# A minibinder interface with the small subunit of molybdopterin converting factor

Target, the Desulfosporinus molybdopterin converting factor small subunit: MGSPIRNGGHIRLAIETLKGETDVRVTIKLFATFRDGRFKVEERELSEGTCVLDIIQPLNIKPEEIAICLLNGKDAKEHTVLKDGDTLALFPPVGGG

Starting design, a 63-residue minibinder: EPSIEEMLNSPRLQRALAKAFLKANGLDPNNERVIRHVIKMLVKSKDYETLEAIYDPVIAELQ

Computed backbone of the complex, before any changes:
Amino acid sequence: MGSPIRNGGHIRLAIETLKGETDVRVTIKLFATFRDGRFKVEERELSEGTCVLDIIQPLNIKPEEIAICLLNGKDAKEHTVLKDGDTLALFPPVGGG
Amino acid sequence: EPSIEEMLNSPRLQRALAKAFLKANGLDPNNERVIRHVIKMLVKSKDYETLEAIYDPVIAELQ
């Protein structure tokens, strides 16, 4: 049986299926003052290829404001790409200290 | 048994608090850089509600 006719055939249907199957679900944990006006823990569905920078920009968190960035408990950088099931934890500097 | 205030004022007990905090948040409790950061965070914030929630695990860590 062929693909639906309205979008030009098999290639477009295959592309749409791949996009739907490539979303990733991640958990974001914020600590200390990062929680102010935001959240403590949030789960998000993201596009494949999303990196830490893509997550923190909408949160109005700049990379230089992050003292500890952990991906599944290990140090990560702003360009680190997240995978399905990842947990990202962000800590700000401790003021004055 | 130490109070939360005594824990915040003792370096040994601060470390136990930080490790319990990390465990409670699903994080690795053995990364020394993260432990030191969490100690500073807990001592400065003095978030007693959070500290009370992890009190029993801290006591268990002290033997």

The site is a hydrophobic patch of target strands (F31, I68, L70, A89, F91) beside the target's C-terminal tail (P92 onward). The binder covers it with helices 2 and 3 and their connecting loop. All structures and binding outcomes here are computed, with no experimental support.

## The helix faces and connecting loop

Trial 1 makes F21→W + G26→D + V38→S + M41→V. Binder F21, V38 and M41 all meet target F91, with F21 also on target F31 and M41 on target A32. G26 grazes target K29. Relative to the start, the variant probably binds far worse. No reliable pose emerges, possibly because the hydrophobic core is disrupted.

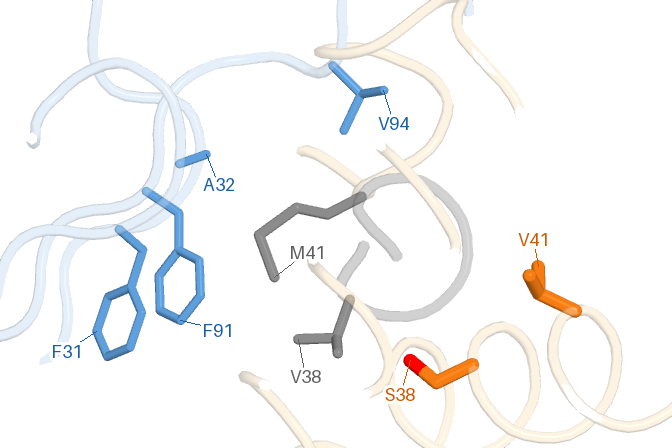
M41→V and V38→S on the earlier pose, with old side chains gray, new ones orange, and target F31, A32, F91 and V94 blue. These views use one predicted model apiece and draw its polar contacts as dashes; a bond that most other predictions lack is treated as absent in the text.

Trial 2 makes L27→F + R33→Y. Binder L27 rests on target F31, A89 and F91, and R33 forms a salt bridge with target D75. The pair is predicted to impair binding severely. Placement becomes uncertain, perhaps through crowding or the lost charge pair.

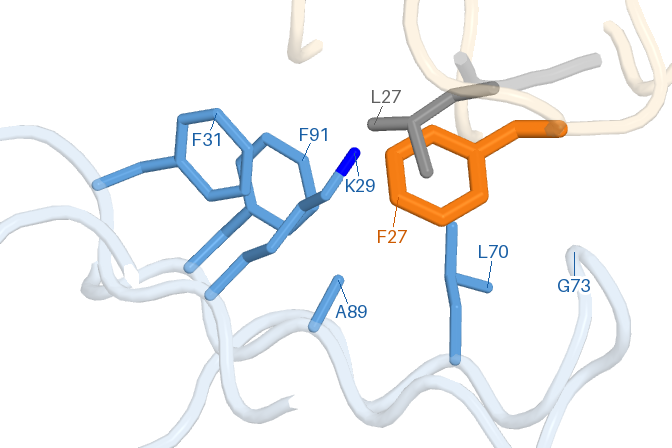
L27→F with target F31, L70, A89 and F91.

Trial 3 makes E1→Q + S45→Y, at the binder's N-terminus and in helix 3, neither in steady target contact. All told, the variant is expected to bind more strongly, and both mutations are carried forward. Y45 now lies against target A32 and T33. Its ring plausibly extends the buried surface, although Q1, still without contacts, is not tested separately.

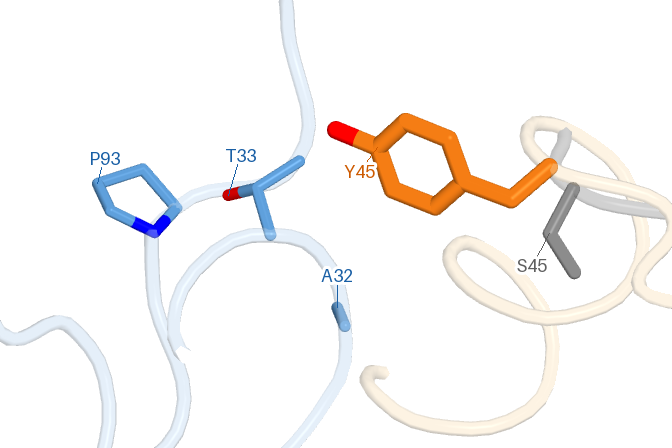
S45→Y with target A32, T33 and P93.

## Helix 3 along the strands and tail

Trial 4 makes L27→N + R33→Q + V34→F + K44→E. Binder L27 covers the hydrophobic patch, R33 pairs with target D75, V34 meets target I68 and L70, and K44 lies along target V94. The predicted outcome against the best design so far is a large loss. No dependable complex results, and a polar asparagine on the patch is one possible cause.

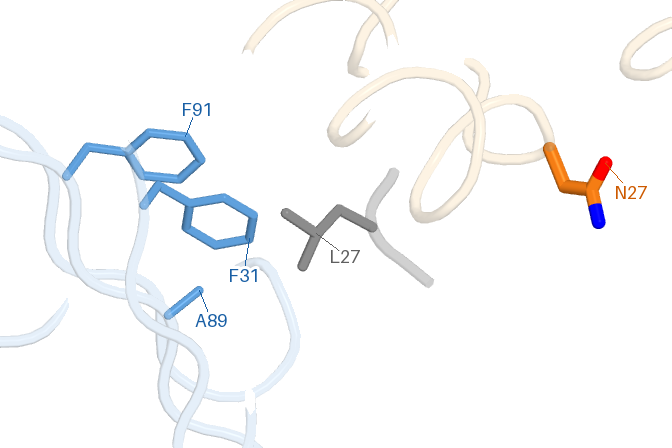
L27→N on the earlier pose, with target F31, A89 and F91.

Trial 5 makes F21→L + R33→S + V34→F, altering contacts with target F31, D75 and the I68/L70 pair, respectively. Relative to the best design so far, it probably binds far worse. The pose is unresolved. As in trial 4, the arginine is gone and a ring occupies a space that may only fit something smaller.

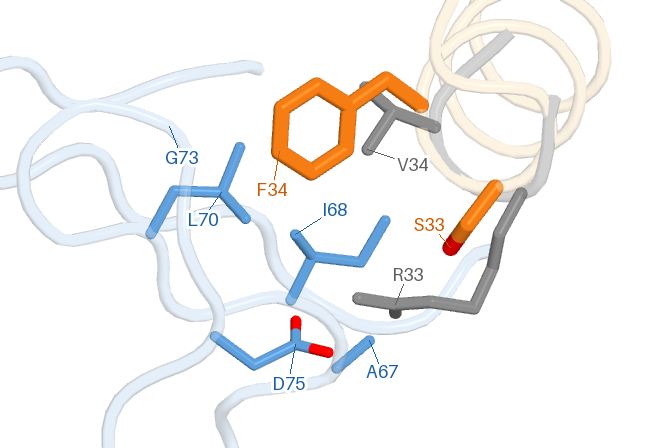
V34→F and R33→S on the earlier pose, with target I68, L70 and D75.

Trial 6 makes F21→E + H37→Y + M41→P + Y45→I. Binder H37 nestles among target I68, F91, P93 and V94 and hydrogen-bonds to the target's P92 backbone. The other three cover target F31, A32, T33 and F91. The set is predicted to impair binding greatly. No position can be trusted, perhaps because proline distorts helix 3 or glutamate brings charge to a nonpolar surface.

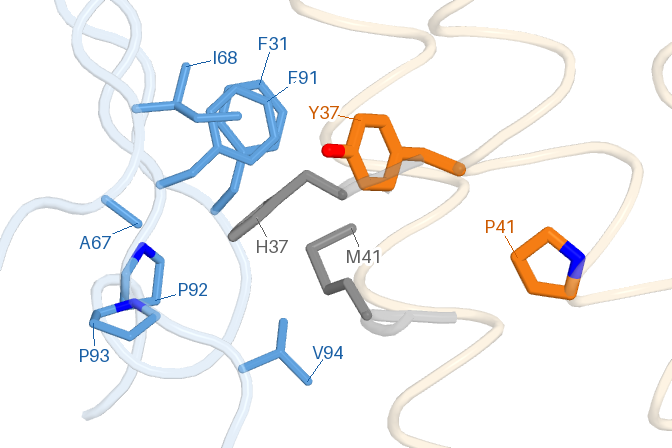
H37→Y and M41→P on the earlier pose, with target I68, F91, P92 and V94.

## Around target F31 and R35

Trial 7 makes K19→R + F21→L + I35→V + T50→E. Binder F21 sits on target F31, T50 in helix 4 skims target R35, and K19 and I35 lack steady contacts. All told, the variant is expected to bind more strongly, and all four mutations are kept.

E50 forms a salt bridge with target R35, a plausible but unisolated source of the gain. L21 keeps target F31, which binder M41 gains and L27 loses, while N25 adds packing and a hydrogen bond to target K29. Leucine's acceptability here suggests that trial 5 suffers from its other mutations.

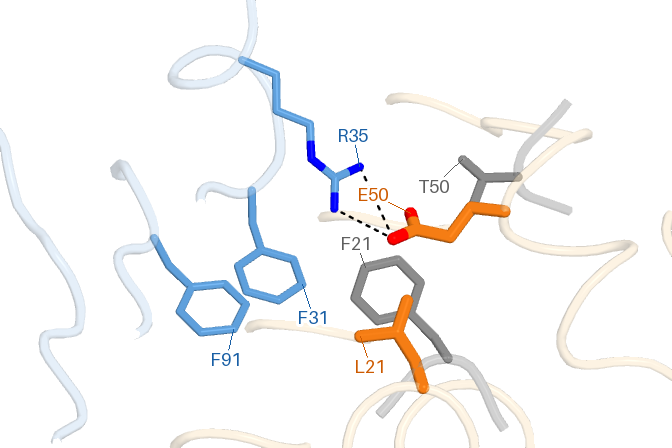
F21→L and T50→E with target F31, R35 and F91.

Trial 8 makes L21→I + D47→G. Binder L21 contacts target F31, and loop residue D47 pairs with target R35. The modelled outcome against the best design so far is a loss. Neither replacement holds a steady contact. The added hydrogen bond from N25 to target K29 disappears, as does V38's contact with target F91, although L27 regains target F31 and E49 meets target K40. Isoleucine's branching or glycine's flexibility and lack of charge may be responsible.

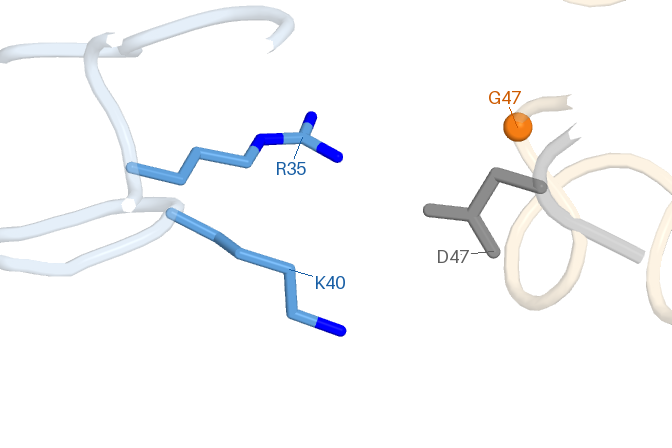
D47→G with target R35 and K40.

Trial 9 makes A24→D + M41→E + Y45→S. Binder A24 brushes target K29, M41 contacts target F31, A32 and F91, and Y45 covers target A32 and T33. Relative to the best design so far, it probably binds far worse. No clear binding mode remains, consistent with placing charge in the core while removing a ring from the edge.

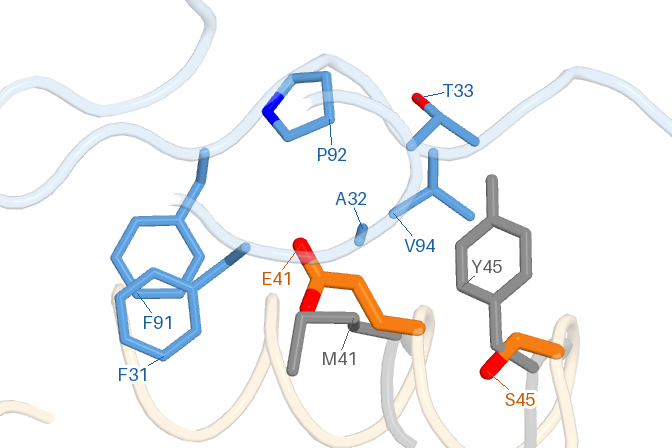
M41→E and Y45→S with target F31, A32, T33 and F91.

## The target tail and the binder loop

Trial 10 makes N31→D + K40→R + V58→A. Binder N31 grazes target G73, binder K40 rests on target V94, and V58 has no steady contact. The mutations are predicted to improve binding and are carried forward. R40 keeps target V94 and reaches target G97, while D31 and A58 make no steady contact. Arginine's longer reach may explain the gain. The bridge from D47 to target R35 is lost, so it appears dispensable.

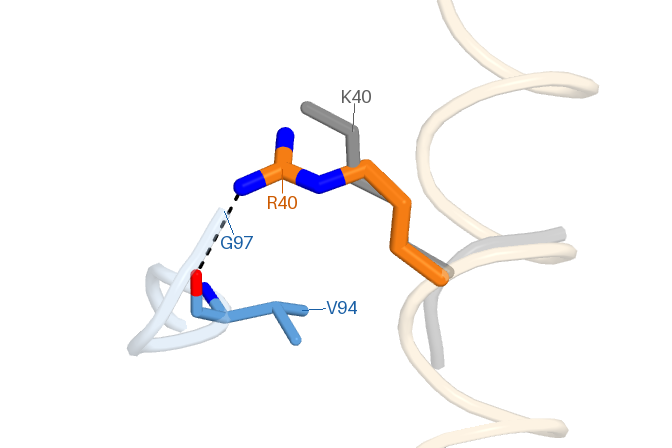
Binder K40→R with target V94 and G97.

Trial 11 makes A24→Y + L27→F. Binder A24 lightly touches target K29, and L27 now sits on target L70, A89 and F91. All told, the variant is expected to bind more weakly than the best design so far. Y24 finds no steady partner, and F27 keeps target A89 but trades L70 and F91 for target F31, G73 and T87. Binder L21 loses target F31, and D31 approaches the like-charged target D75, though D47 regains its bridge. The ring may fit this spot less well than leucine.

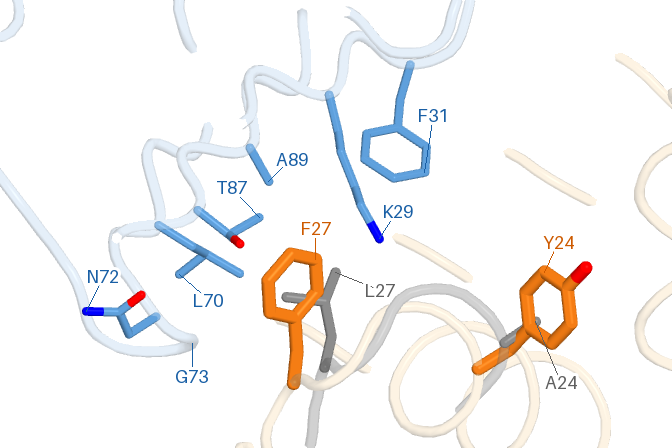
L27→F and A24→Y with target K29, F31, G73, T87 and A89.

## The target K29 edge and F91 core

Trial 12 makes N25→R + K44→E + Y45→I. Binder N25 contacts target K29 and F31, with a backbone hydrogen bond to K29. K44 lies along target V94 and G95, bonding to the latter's backbone, and Y45 covers target A32 and T33. The computed outcome against the best design so far is a large loss. Without a credible pose, contacts cannot identify the cause.

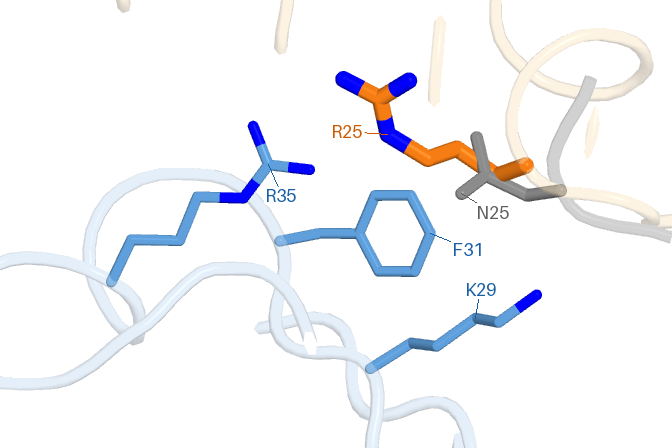
N25→R with target K29, F31 and R35.

Trial 13 makes A24→R + L27→W + V34→E + M41→V. Binder A24 borders target K29, while the other three cover target A32, I68, L70, A89 and F91. Relative to the best design so far, it probably binds far worse. The binder cannot be placed reliably, perhaps because the patch suits neither glutamate's charge nor tryptophan's bulk.

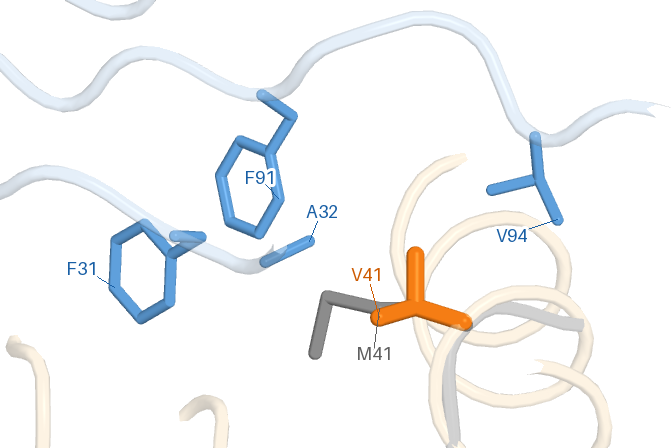
M41→V on the earlier pose, with target F31, A32, F91 and V94.

Trial 14 makes N25→T + R33→Y. Binder N25 meets target K29 and F31, and R33 pairs with target D75. The pair is predicted to impair binding sharply, and its pose is indeterminate. Every variant lacking R33 fares this way, suggesting that the salt bridge matters, though R33 never changes alone.

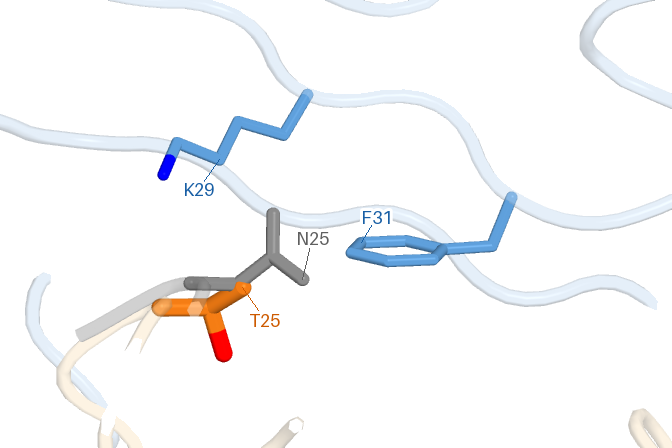
N25→T on the earlier pose, with target K29 and F31.

Trial 15 makes M41→V + Y45→S. Both binder residues touch target A32, with M41 also on target F91 and Y45 on target T33. All told, the variant is expected to bind much more weakly. The pose shifts: V41 only grazes target A32 and V94, S45 has no steady contact, and H37 loses target V94. The shorter side chains probably cannot span the gap.

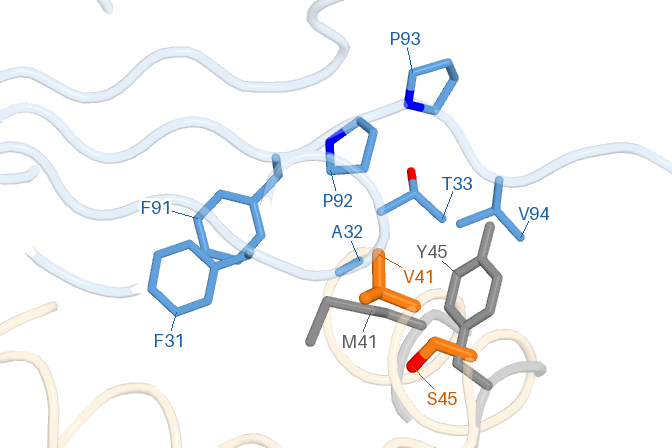
M41→V and Y45→S with target A32, T33, F91 and V94.

Trial 16 makes N25→W + V38→F + M41→I. Binder N25 lies against target K29 and F31, V38 against target F91, and M41 against target A32 and F91. The predicted outcome against the best design so far is a large loss. No convincing arrangement emerges, possibly because two added aromatic side chains overfill the interface.

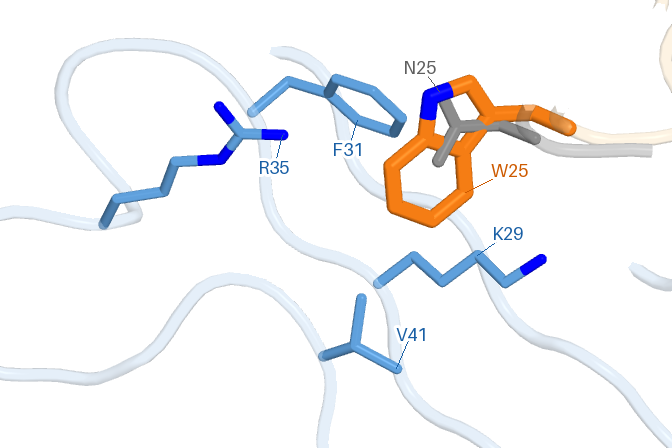
N25→W with target K29, F31, R35 and V41.

## The whole interface

The overall best design comes from trial 10 and is predicted to bind far better than the start. It carries E1→Q + K19→R + F21→L + N31→D + I35→V + K40→R + S45→Y + T50→E + V58→A.

Final sequence: QPSIEEMLNSPRLQRALARALLKANGLDPNDERVVRHVIRMLVKYKDYEELEAIYDPAIAELQ

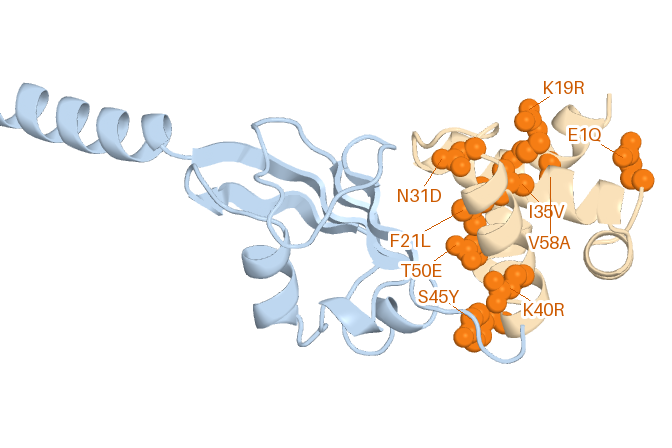
The final complex, with the target pale blue, the binder pale orange and side chains that differ from the start as orange spheres.

The predictions favor a nonpolar core of moderate bulk, with binder L21, L27, V34, V38 and the long, flexible M41 covering the patch around target F31, L70 and F91. Binder N25 and H37 combine packing with hydrogen bonds, and the long basic side chains R40 and K44 follow the target's tail. At the rim, the favored design has an aromatic Y45 over target A32 and T33, plus complementary charges: R33 against target D75, E49 against target K40, and E50 against target R35.

The predictions disfavor combinations that put polar or charged groups in the core, add large rings at binder positions 27, 34 or 38, or replace N25, R33 or M41. Because every trial changes several residues, these preferences for individual positions remain inferences.